# Fitting a Nanobody to a PD(D/E)XK Endonuclease Domain, Mutation by Mutation

The target is a PD(D/E)XK endonuclease domain-containing protein from Chloroflexota.

Target sequence: MGNTPNTDILCSNIEGTRFVHVQVKTFVPGGRTCSVGMKSEKNFGENFFWVLGGIPEPESKSDFVYYVIPSSVMAKEISKAHQAWLESPGKKGQEHNDSMIRIVTLPPHTSFTGWDVSEYQNRWDLIEQKLKE

Starting binder, a nanobody, with both chains numbered sequentially from the first residue shown: QVQLVESGGGSVQAGGSLRLSCAASGYTFSDYDYAWFRQAPGKGDERVAVIYTNSGKTNYADSVKGRFTISQDNAKNTVYLQMNSLKPEDTALYYCASADPDDPAGVVDNWGQGTQVTVSS

Computed backbone of the complex, before any changes:
Amino acid sequence: MGNTPNTDILCSNIEGTRFVHVQVKTFVPGGRTCSVGMKSEKNFGENFFWVLGGIPEPESKSDFVYYVIPSSVMAKEISKAHQAWLESPGKKGQEHNDSMIRIVTLPPHTSFTGWDVSEYQNRWDLIEQKLKE
Amino acid sequence: QVQLVESGGGSVQAGGSLRLSCAASGYTFSDYDYAWFRQAPGKGDERVAVIYTNSGKTNYADSVKGRFTISQDNAKNTVYLQMNSLKPEDTALYYCASADPDDPAGVVDNWGQGTQVTVSS
């Protein structure tokens, strides 16, 4: 079985004594946002990472883009952003409804409610460290 | 379509105060939410304060809570940042920004050009 609950990918060291869980979401490079879903609000511990992968359209020749984000950071920042959305009124004074949608704003775009994920670009070292221990 | 013009920057000694203004021109002021961001030399952008114009709710960076106040004057289409108890680390280029209240991601769709604030020891 290639699928573990709450995990797209399970990585291990060569000895099989250390494990890292990875949840993958994809986006098109240059886009404003990446959808991550309600699961992103839960902290799955120190050995769980989100990988947001920017997959260029076949004709664009743009580079692949990756952000490697610890579960604790994702949970904290997504919960803050979604709460801010729920607590603010819409353009016509309407209340925003709760939903299952959770969103990361992607560099170079900036958000009133989200956080800047630029520091997590290509942070594969975060996963490697957990596998070395 | 919102055009944002900042003013009120300048030099001040630590402990002093400044009030920044951000004039929004073009369309209906209440169609947007507004924020102040800042960029210190050698650092990335920091979201300083947000005002959600239709509720009046505000949000602040931890570094400025209790010292800075964001406010609005809908009749003048203007957002303010009152900065009290200024510290040298508040030295930065301050930008006004706007975003669509109906965008759940809150992505900035318009920026001002910025106004410099310098706080000396």
């Amino acid at each position: 079985m290639g699928n573990t609950p709450n995990t797209d990918i399970l990585c291990s060291n060569i000895e099989g004594t250390r494990f890292v869980h990875v949840q993958v979401k994809t986006f098109v490079p240059g886009g404003r946002t990446c959808s991550v879903g309600m699961k992103s609000e839960k902290n799955f511990g120190e050995n769980f990472f989100w990988v947001l992968g920017g997959i260029p359209e076949p004709e664009s020749k743009s580079d692949f883009v990756y952000y490697v984000i610890p579960s604790s950071v994702m949970a904290k920042e997504i919960s803050k952003a979604h709460q801010a959305w729920l607590e603010s009124p819409g353009k016509k004074g309407q209340e925003h409804n709760d939903s299952m949608i959770r969103i990361v704003t992607l560099p170079p775009h900036t958000s009133f409610t989200g956080w800047d994920v630029s520091e997590y670009q290509n942070r594969w070292d975060l996963i490697e460290q957990k596998l070395k221990e | 379509q919102v055009q944002l013009v900042e003013s009120g920057g300048g030099s001040v000694q630590a402990g002093g105060s400044l009030r920044l203004s951000c004039a929004a021109s073009g369309y209906t002021f209440s169609d947007y939410d507004y924020a102040w961001f800042r960029q210190a030399p050698g650092k990335g952008d920091e979201r300083v304060a947000v005002i959600y114009t239709n509720s009046g709710k505000t949000n602040y960076a931890d570094s400025v809570k209790g010292r800075f106040t964001i406010s609005q004057d809908n009749a003048k289409n203007t957002v303010y940042l009152q900065m009290n108890s200024l510290k040298p680390e508040d030295t930065a280029l301050y930008y006004c920004a706007s975003a669509d209240p109906d965008d759940p991601a809150g992505v900035v769709d318009n920026w001002g050009q910025g106004t410099q604030v310098t706080v000396s020891s």

Everything below, the structures as well as the changes in binding, was computed and not measured at the bench.

## 1. Ser30Tyr

The first variant carried Ser30Tyr, in CDR1 of the binder. It was about as likely to bind as the starting design, by the model, so the starting design remained the best design so far. Ser30 sat at the edge of the interface, with only slight contact to the target's Lys91, and Tyr30 did no more. The backbone hydrogen bond from the binder's Ala105 to the target's Thr113 was missing from the new model. A larger aromatic side chain probably gained little here because it found no new surface to cover.

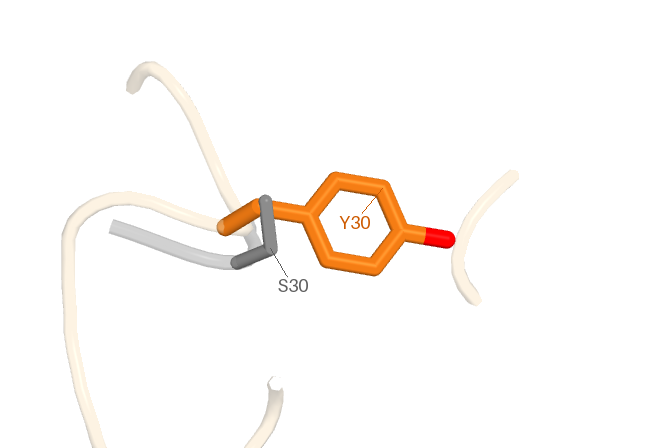
Close-up of Ser30Tyr, with the old side chain in gray and the new one in orange; target residues would be blue, but none is close enough to be drawn. Here and below, any dashes link polar atoms that lie close in one sampled model; a bond that most other predictions lack is treated as absent in the text.

## 2. Tyr52Leu

This variant replaced an aromatic residue in CDR2 with an aliphatic one, Tyr52Leu. The model saw no real change in the likelihood of binding, and the best design so far stayed as it was. Tyr52 had rested against the target's Ser88, and Leu52 did the same. Elsewhere, the binder's Val107 lost its contact with the target's His109. The likely reason for the even result is that either side chain offers enough nonpolar surface to cover Ser88.

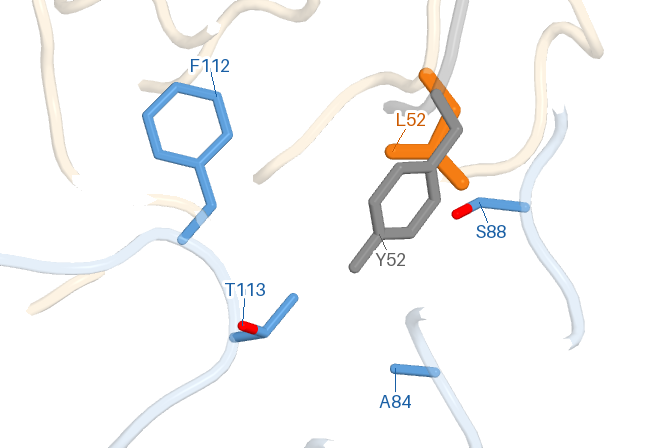
Close-up of Tyr52Leu, with the target's Ala84, Ser88, Phe112 and Thr113 drawn.

## 3. Ser30Gln

Position 30 in CDR1 was changed again, this time by Ser30Gln. The variant was predicted to bind about as readily as the best design so far, which did not change. Gln30, like Ser30, made only marginal contact with the target's Lys91, and no other contact was altered. A longer polar side chain seems to have had nothing to work with here, much as the aromatic ring of Tyr30 had not.

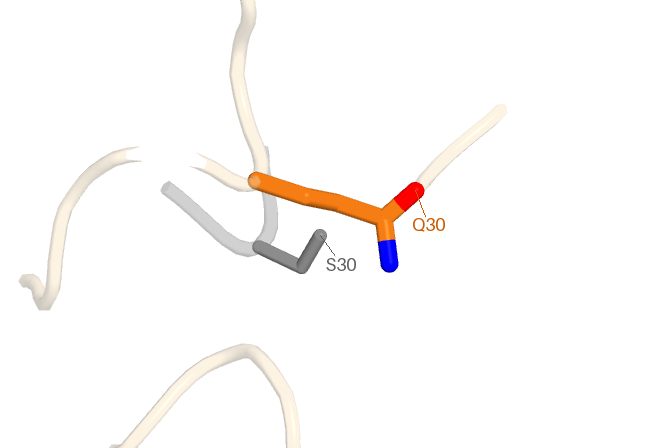
Close-up of Ser30Gln; no target residue is close enough to be drawn.

## 4. Asp102Gly

Here the mutation was Asp102Gly, in CDR3. By the model, this variant was far less likely to bind, and it was set aside. In the best design so far, the side chain of Asp102 made a hydrogen bond to the backbone of the target's Lys91 and lay against that residue, and Asp102 also hydrogen-bonded to the target's Gln94. The model could not place the glycine variant on the target with any assurance, so there are no new contacts to compare. Glycine has no side chain with which to replace those interactions, which probably accounts for much of the loss.

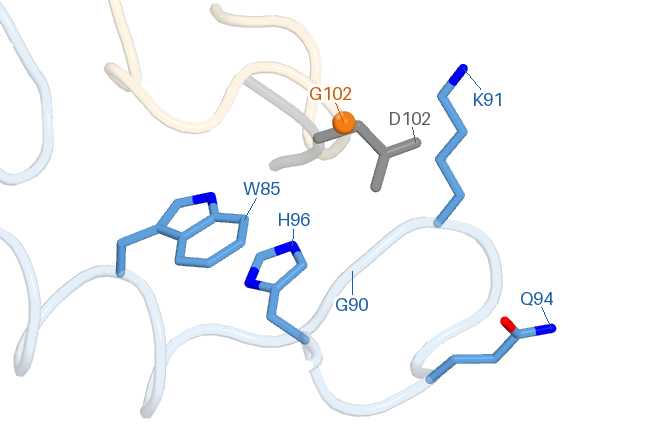
Close-up of Asp102Gly, with the target's Trp85, Gly90, Lys91, Gln94 and His96 drawn.

## 5. Pro101Ala + Pro104Thr

Two CDR3 prolines were replaced together in this variant, Pro101Ala + Pro104Thr. It was far less likely to bind, by the model, and neither mutation was kept. Pro101 had covered the target's Gly90 and Lys91 while its backbone hydrogen-bonded to His96; Pro104 had sat against the target's Trp85. No trustworthy placement came back for the variant. Both replacements take away nonpolar proline surface, which may have mattered, but the pair cannot show which change did the harm.

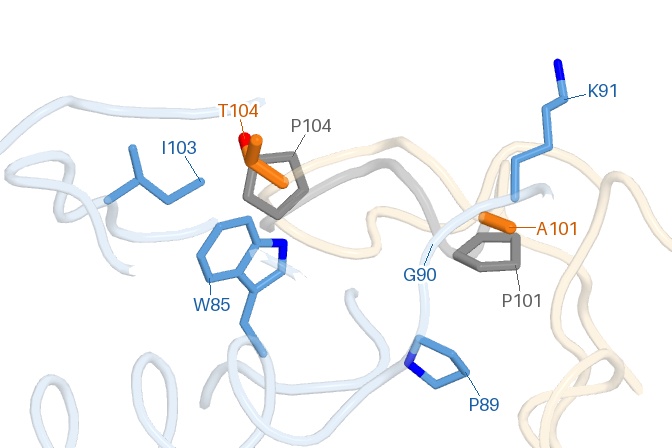
Close-up of Pro101Ala + Pro104Thr, with the target's Trp85, Pro89, Gly90, Lys91 and Ile103 drawn.

## 6. Tyr52Phe + Ser98Arg

This variant paired Tyr52Phe in CDR2 with Ser98Arg in CDR3. It was more likely to bind than the starting design, by the model, and became the best design so far, so Phe52 and Arg98 were both carried forward. Phe52 kept the contact with the target's Ser88 and added one with Thr113. Arg98, like Ser98 before it, only grazed the target's Phe112. Two contacts disappeared: the backbone hydrogen bond from the binder's Ala105 to Thr113, and that of Val107 with His109. Phenylalanine is less polar than tyrosine, which may suit this contact surface, but the two mutations were never separated and the credit stays shared.

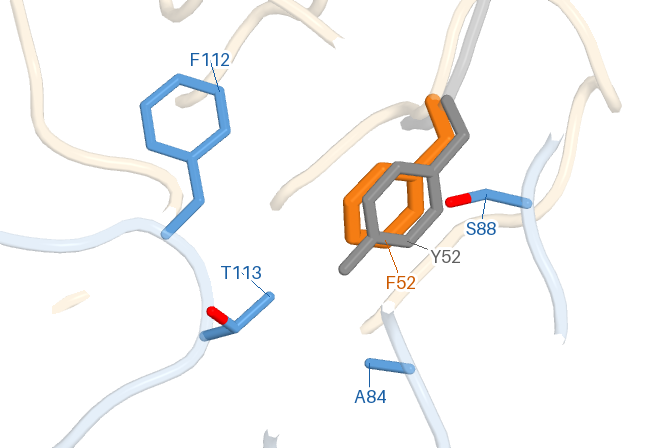
Close-up of Tyr52Phe, with the target's Ala84, Ser88, Phe112 and Thr113 drawn.

## 7. Asp100Lys

Asp100Lys reversed a charge in CDR3. The model made this variant far less likely to bind than the best design so far, which stood unchanged. Asp100 had formed a salt bridge with the target's Lys91. With Lys100 in its place, the model gave no dependable placement. The simplest inference is electrostatic: two positive side chains would face each other where opposite charges had been paired.

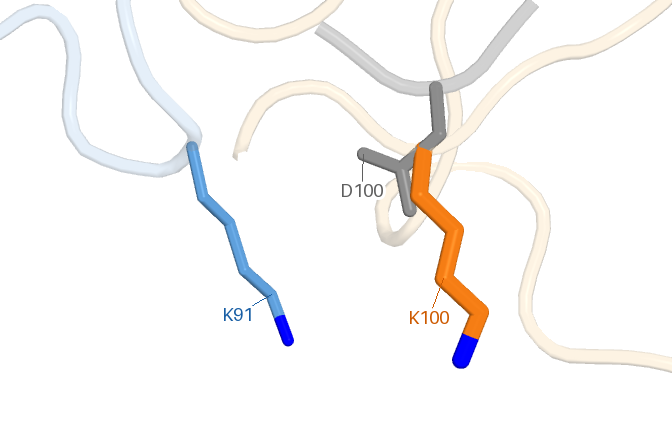
Close-up of Asp100Lys, with the target's Lys91 drawn.

## 8. Asp100Gln

The same CDR3 position was then made neutral, with Asp100Gln. This variant too was far less likely to bind, by the model, and Asp100 was retained. Glutamine is polar but uncharged, so it cannot form the salt bridge that Asp100 made with the target's Lys91. Again the complex could not be modelled reliably. Since the neutral and the positive replacement both fared badly, the negative charge itself appears to be what matters, beyond the mere avoidance of repulsion.

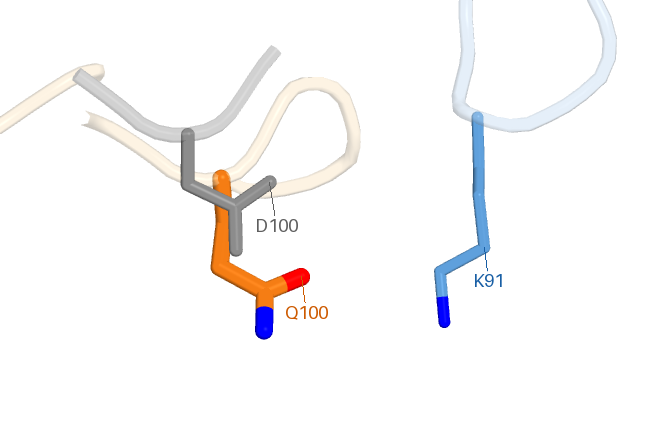
Close-up of Asp100Gln, with the target's Lys91 drawn.

## 9. Gly106Arg

In this variant the mutation was Gly106Arg, late in CDR3. It was more likely to bind, by the model, and replaced the best design so far, with Arg106 carried forward. Gly106 had met the target through a backbone-to-backbone hydrogen bond with Phe112. Arg106 kept that bond, and its side chain added a hydrogen bond to the target's Ser88 and contact with Phe112 and Thr113. Around it, the binder's Val107 exchanged Thr105 for His109, and Pro104 lost touch with Ile103. The gain probably reflects a long side chain reaching target surface that glycine left uncovered.

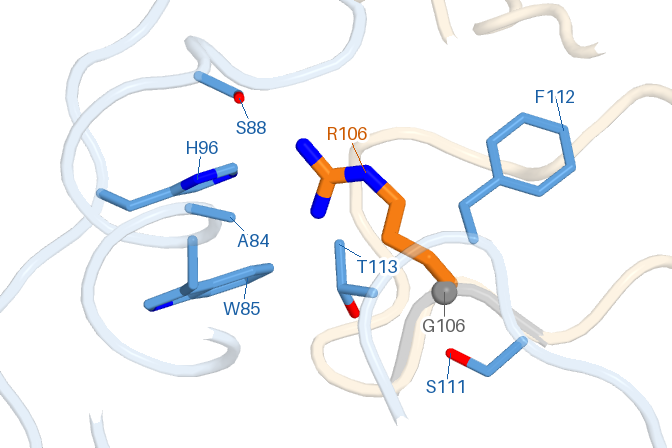
Close-up of Gly106Arg, with the target's Ala84, Trp85, Ser88, His96, Ser111, Phe112 and Thr113 drawn.

## 10. Asn54Asp

Asn54Asp exchanged a neutral CDR2 side chain for a negatively charged one of similar size. By the model, the variant was far less likely to bind, and Asn54 stayed. Asn54 had touched the target's Pro89 and hydrogen-bonded through its side chain to the backbone of Gly90. Asp54 still touched Pro89, but its hydrogen bonds went to the backbone of Lys92 and Gly93 instead. The binder's Asp31 lost its contact with Lys91, Asp102 its hydrogen bond to Gln94, and Val107 its contact with His109. The added charge may have favored this rearrangement, though position 54 itself gained contacts, so the size of the drop is not fully explained.

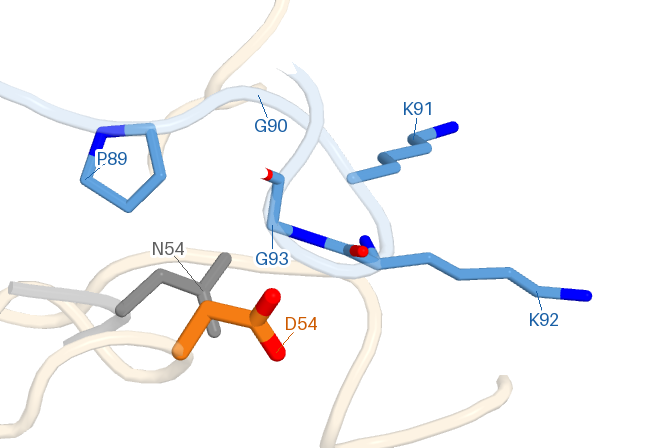
Close-up of Asn54Asp, with the target's Pro89, Gly90, Lys91, Lys92 and Gly93 drawn.

## 11. Asp33Leu + Asp103Ile

Two acidic residues became hydrophobic together here, Asp33Leu in CDR1 and Asp103Ile in CDR3. The variant was far less likely to bind, by the model, and the best design so far was unchanged. Asp33 had lain against the target's Phe112, while Asp103 had made a salt bridge with the target's Arg32. No credible placement was obtained. Isoleucine cannot pair with Arg32, a plausible part of the loss, but this variant alone cannot divide the blame.

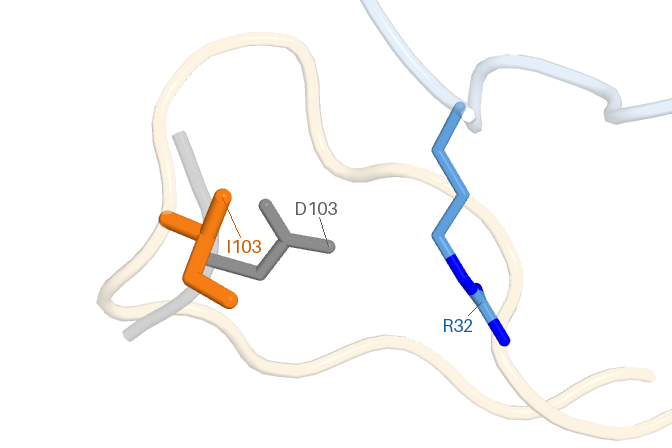
Close-up of Asp103Ile, with the target's Arg32 drawn.

## 12. Pro101Thr

Pro101Thr returned to a CDR3 position changed earlier, this time by itself. The variant was more likely to bind, by the model, and became the best design so far, with Thr101 carried forward. Thr101 still touched the target's Gly90 and kept the backbone hydrogen bond to His96, while its side chain gained a hydrogen bond to the backbone of Lys91. The neighboring Asp102 gave up its hydrogen bonds to Lys91 and Gln94 and made one to His96. Threonine's polar hydroxyl, which proline lacks, is the likely source of the benefit.

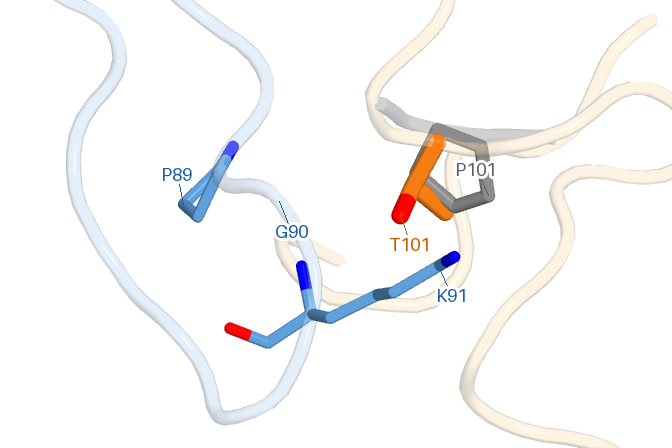
Close-up of Pro101Thr, with the target's Pro89, Gly90 and Lys91 drawn.

## 13. Ala35Leu

The mutation in this variant was Ala35Leu, in CDR1. It was far less likely to bind, by the model, so Ala35 remained. Both side chains lay against the target's Phe112, but the surroundings changed. The binder's Phe37 moved from Phe112 to Gly114, and Arg47 lost its side-chain hydrogen bonds to the backbone of Ser111 and Phe112. New contacts, including a hydrogen bond from Asp33 to Ser88, did not make up for this. Leucine's greater bulk probably crowded the space around Phe112.

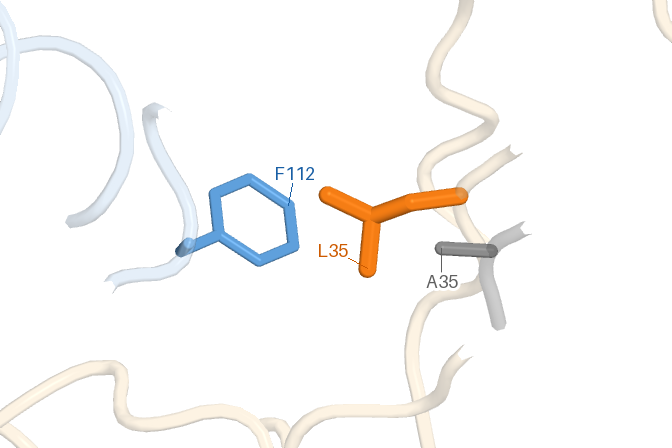
Close-up of Ala35Leu, with the target's Phe112 drawn.

## 14. Asp33Leu

Asp33Leu, seen before with a partner, was now tried alone in CDR1. By the model, the variant was far less likely to bind, and Asp33 was kept. Leu33 touched the target's Phe112 just as Asp33 had. Arg47 lost its hydrogen bond to the backbone of Gly114, Phe52 its contact with Thr113, and Asn54 its contact with Pro89, yet other residues gained contacts. The contacts do not clearly explain so large a drop; losing the negative charge is one possible cause.

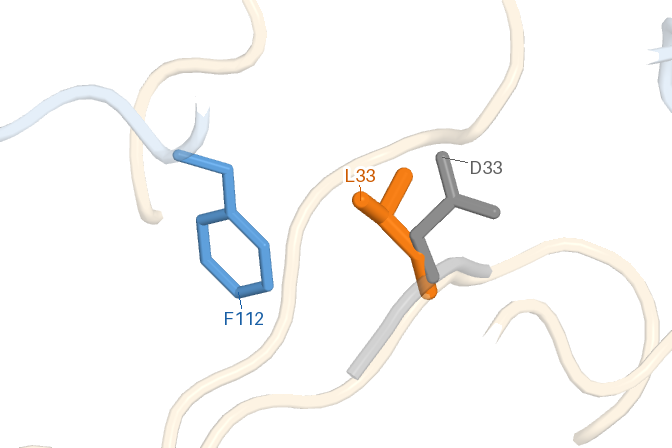
Close-up of Asp33Leu, with the target's Phe112 drawn.

## 15. Asp33Asn + Asn54Ser

The last variant combined Asp33Asn in CDR1 with Asn54Ser in CDR2. It was far less likely to bind, by the model, and neither mutation was adopted. Asn33 still touched the target's Phe112, and Ser54 kept both the contact with Pro89 and the hydrogen bond to the backbone of Gly90. The losses lay elsewhere: the salt bridge from the binder's Lys57 to Glu87, and Thr101's contact with Gly90 and backbone hydrogen bond to His96. Asn33, like Leu33, lacks Asp33's charge, which may have contributed, but the pair leaves each mutation's share unknown.

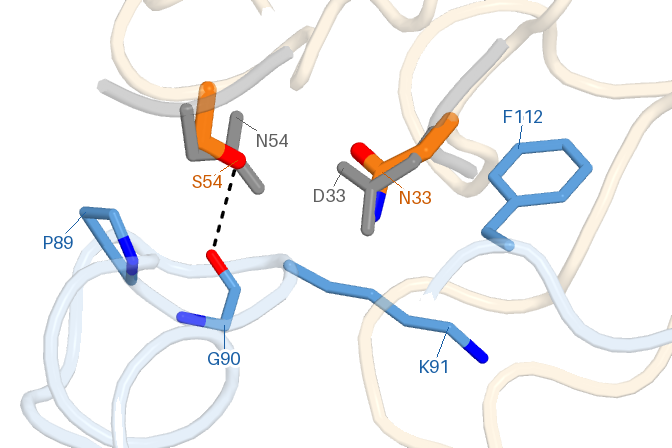
Close-up of Asp33Asn + Asn54Ser, with the target's Pro89, Gly90, Lys91 and Phe112 drawn.

## The best design overall

The best design of all was the one reached with Pro101Thr. It carries Tyr52Phe, Ser98Arg, Pro101Thr and Gly106Arg, and was far more likely to bind than the starting design, by the model.

Final binder sequence: QVQLVESGGGSVQAGGSLRLSCAASGYTFSDYDYAWFRQAPGKGDERVAVIFTNSGKTNYADSVKGRFTISQDNAKNTVYLQMNSLKPEDTALYYCARADTDDPARVVDNWGQGTQVTVSS

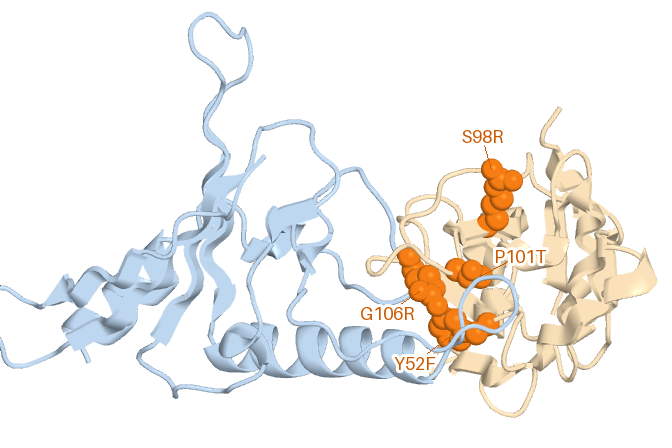
The whole final complex, with the target in pale blue, the binder in pale orange, and the side chains that differ from the start as orange spheres.

## What this target wants from a binder

The predictions favor a binder that surrounds the target's Phe112 and meets Lys91 with negative charge. Position 100 calls for an acid, since neither a positive nor a neutral replacement was tolerated. Asp102 should also stay, although only glycine was tried there. Asp103 pairs with Arg32 and is worth keeping, though its one replacement came alongside another mutation.

Around Phe112, position 35 needs a small side chain such as alanine. Position 33 favors aspartate: leucine alone was predicted to be harmful, and asparagine fared badly in a pair, for reasons the contacts leave unclear. At position 106, a long arginine covers Phe112 and Thr113 where glycine could not.

Near Pro89 and Gly90, position 54 suits neutral asparagine and not aspartate; serine remains unresolved. Position 101 favors threonine, which can hydrogen-bond to the backbone of Lys91. Position 52 accepts nonpolar surface, and phenylalanine belongs to the best design, though its benefit was never separated from that of Arg98. Position 30 offers little to gain. Above all, the predictions advise against removing acids that face Lys91 and against adding bulk beside Phe112.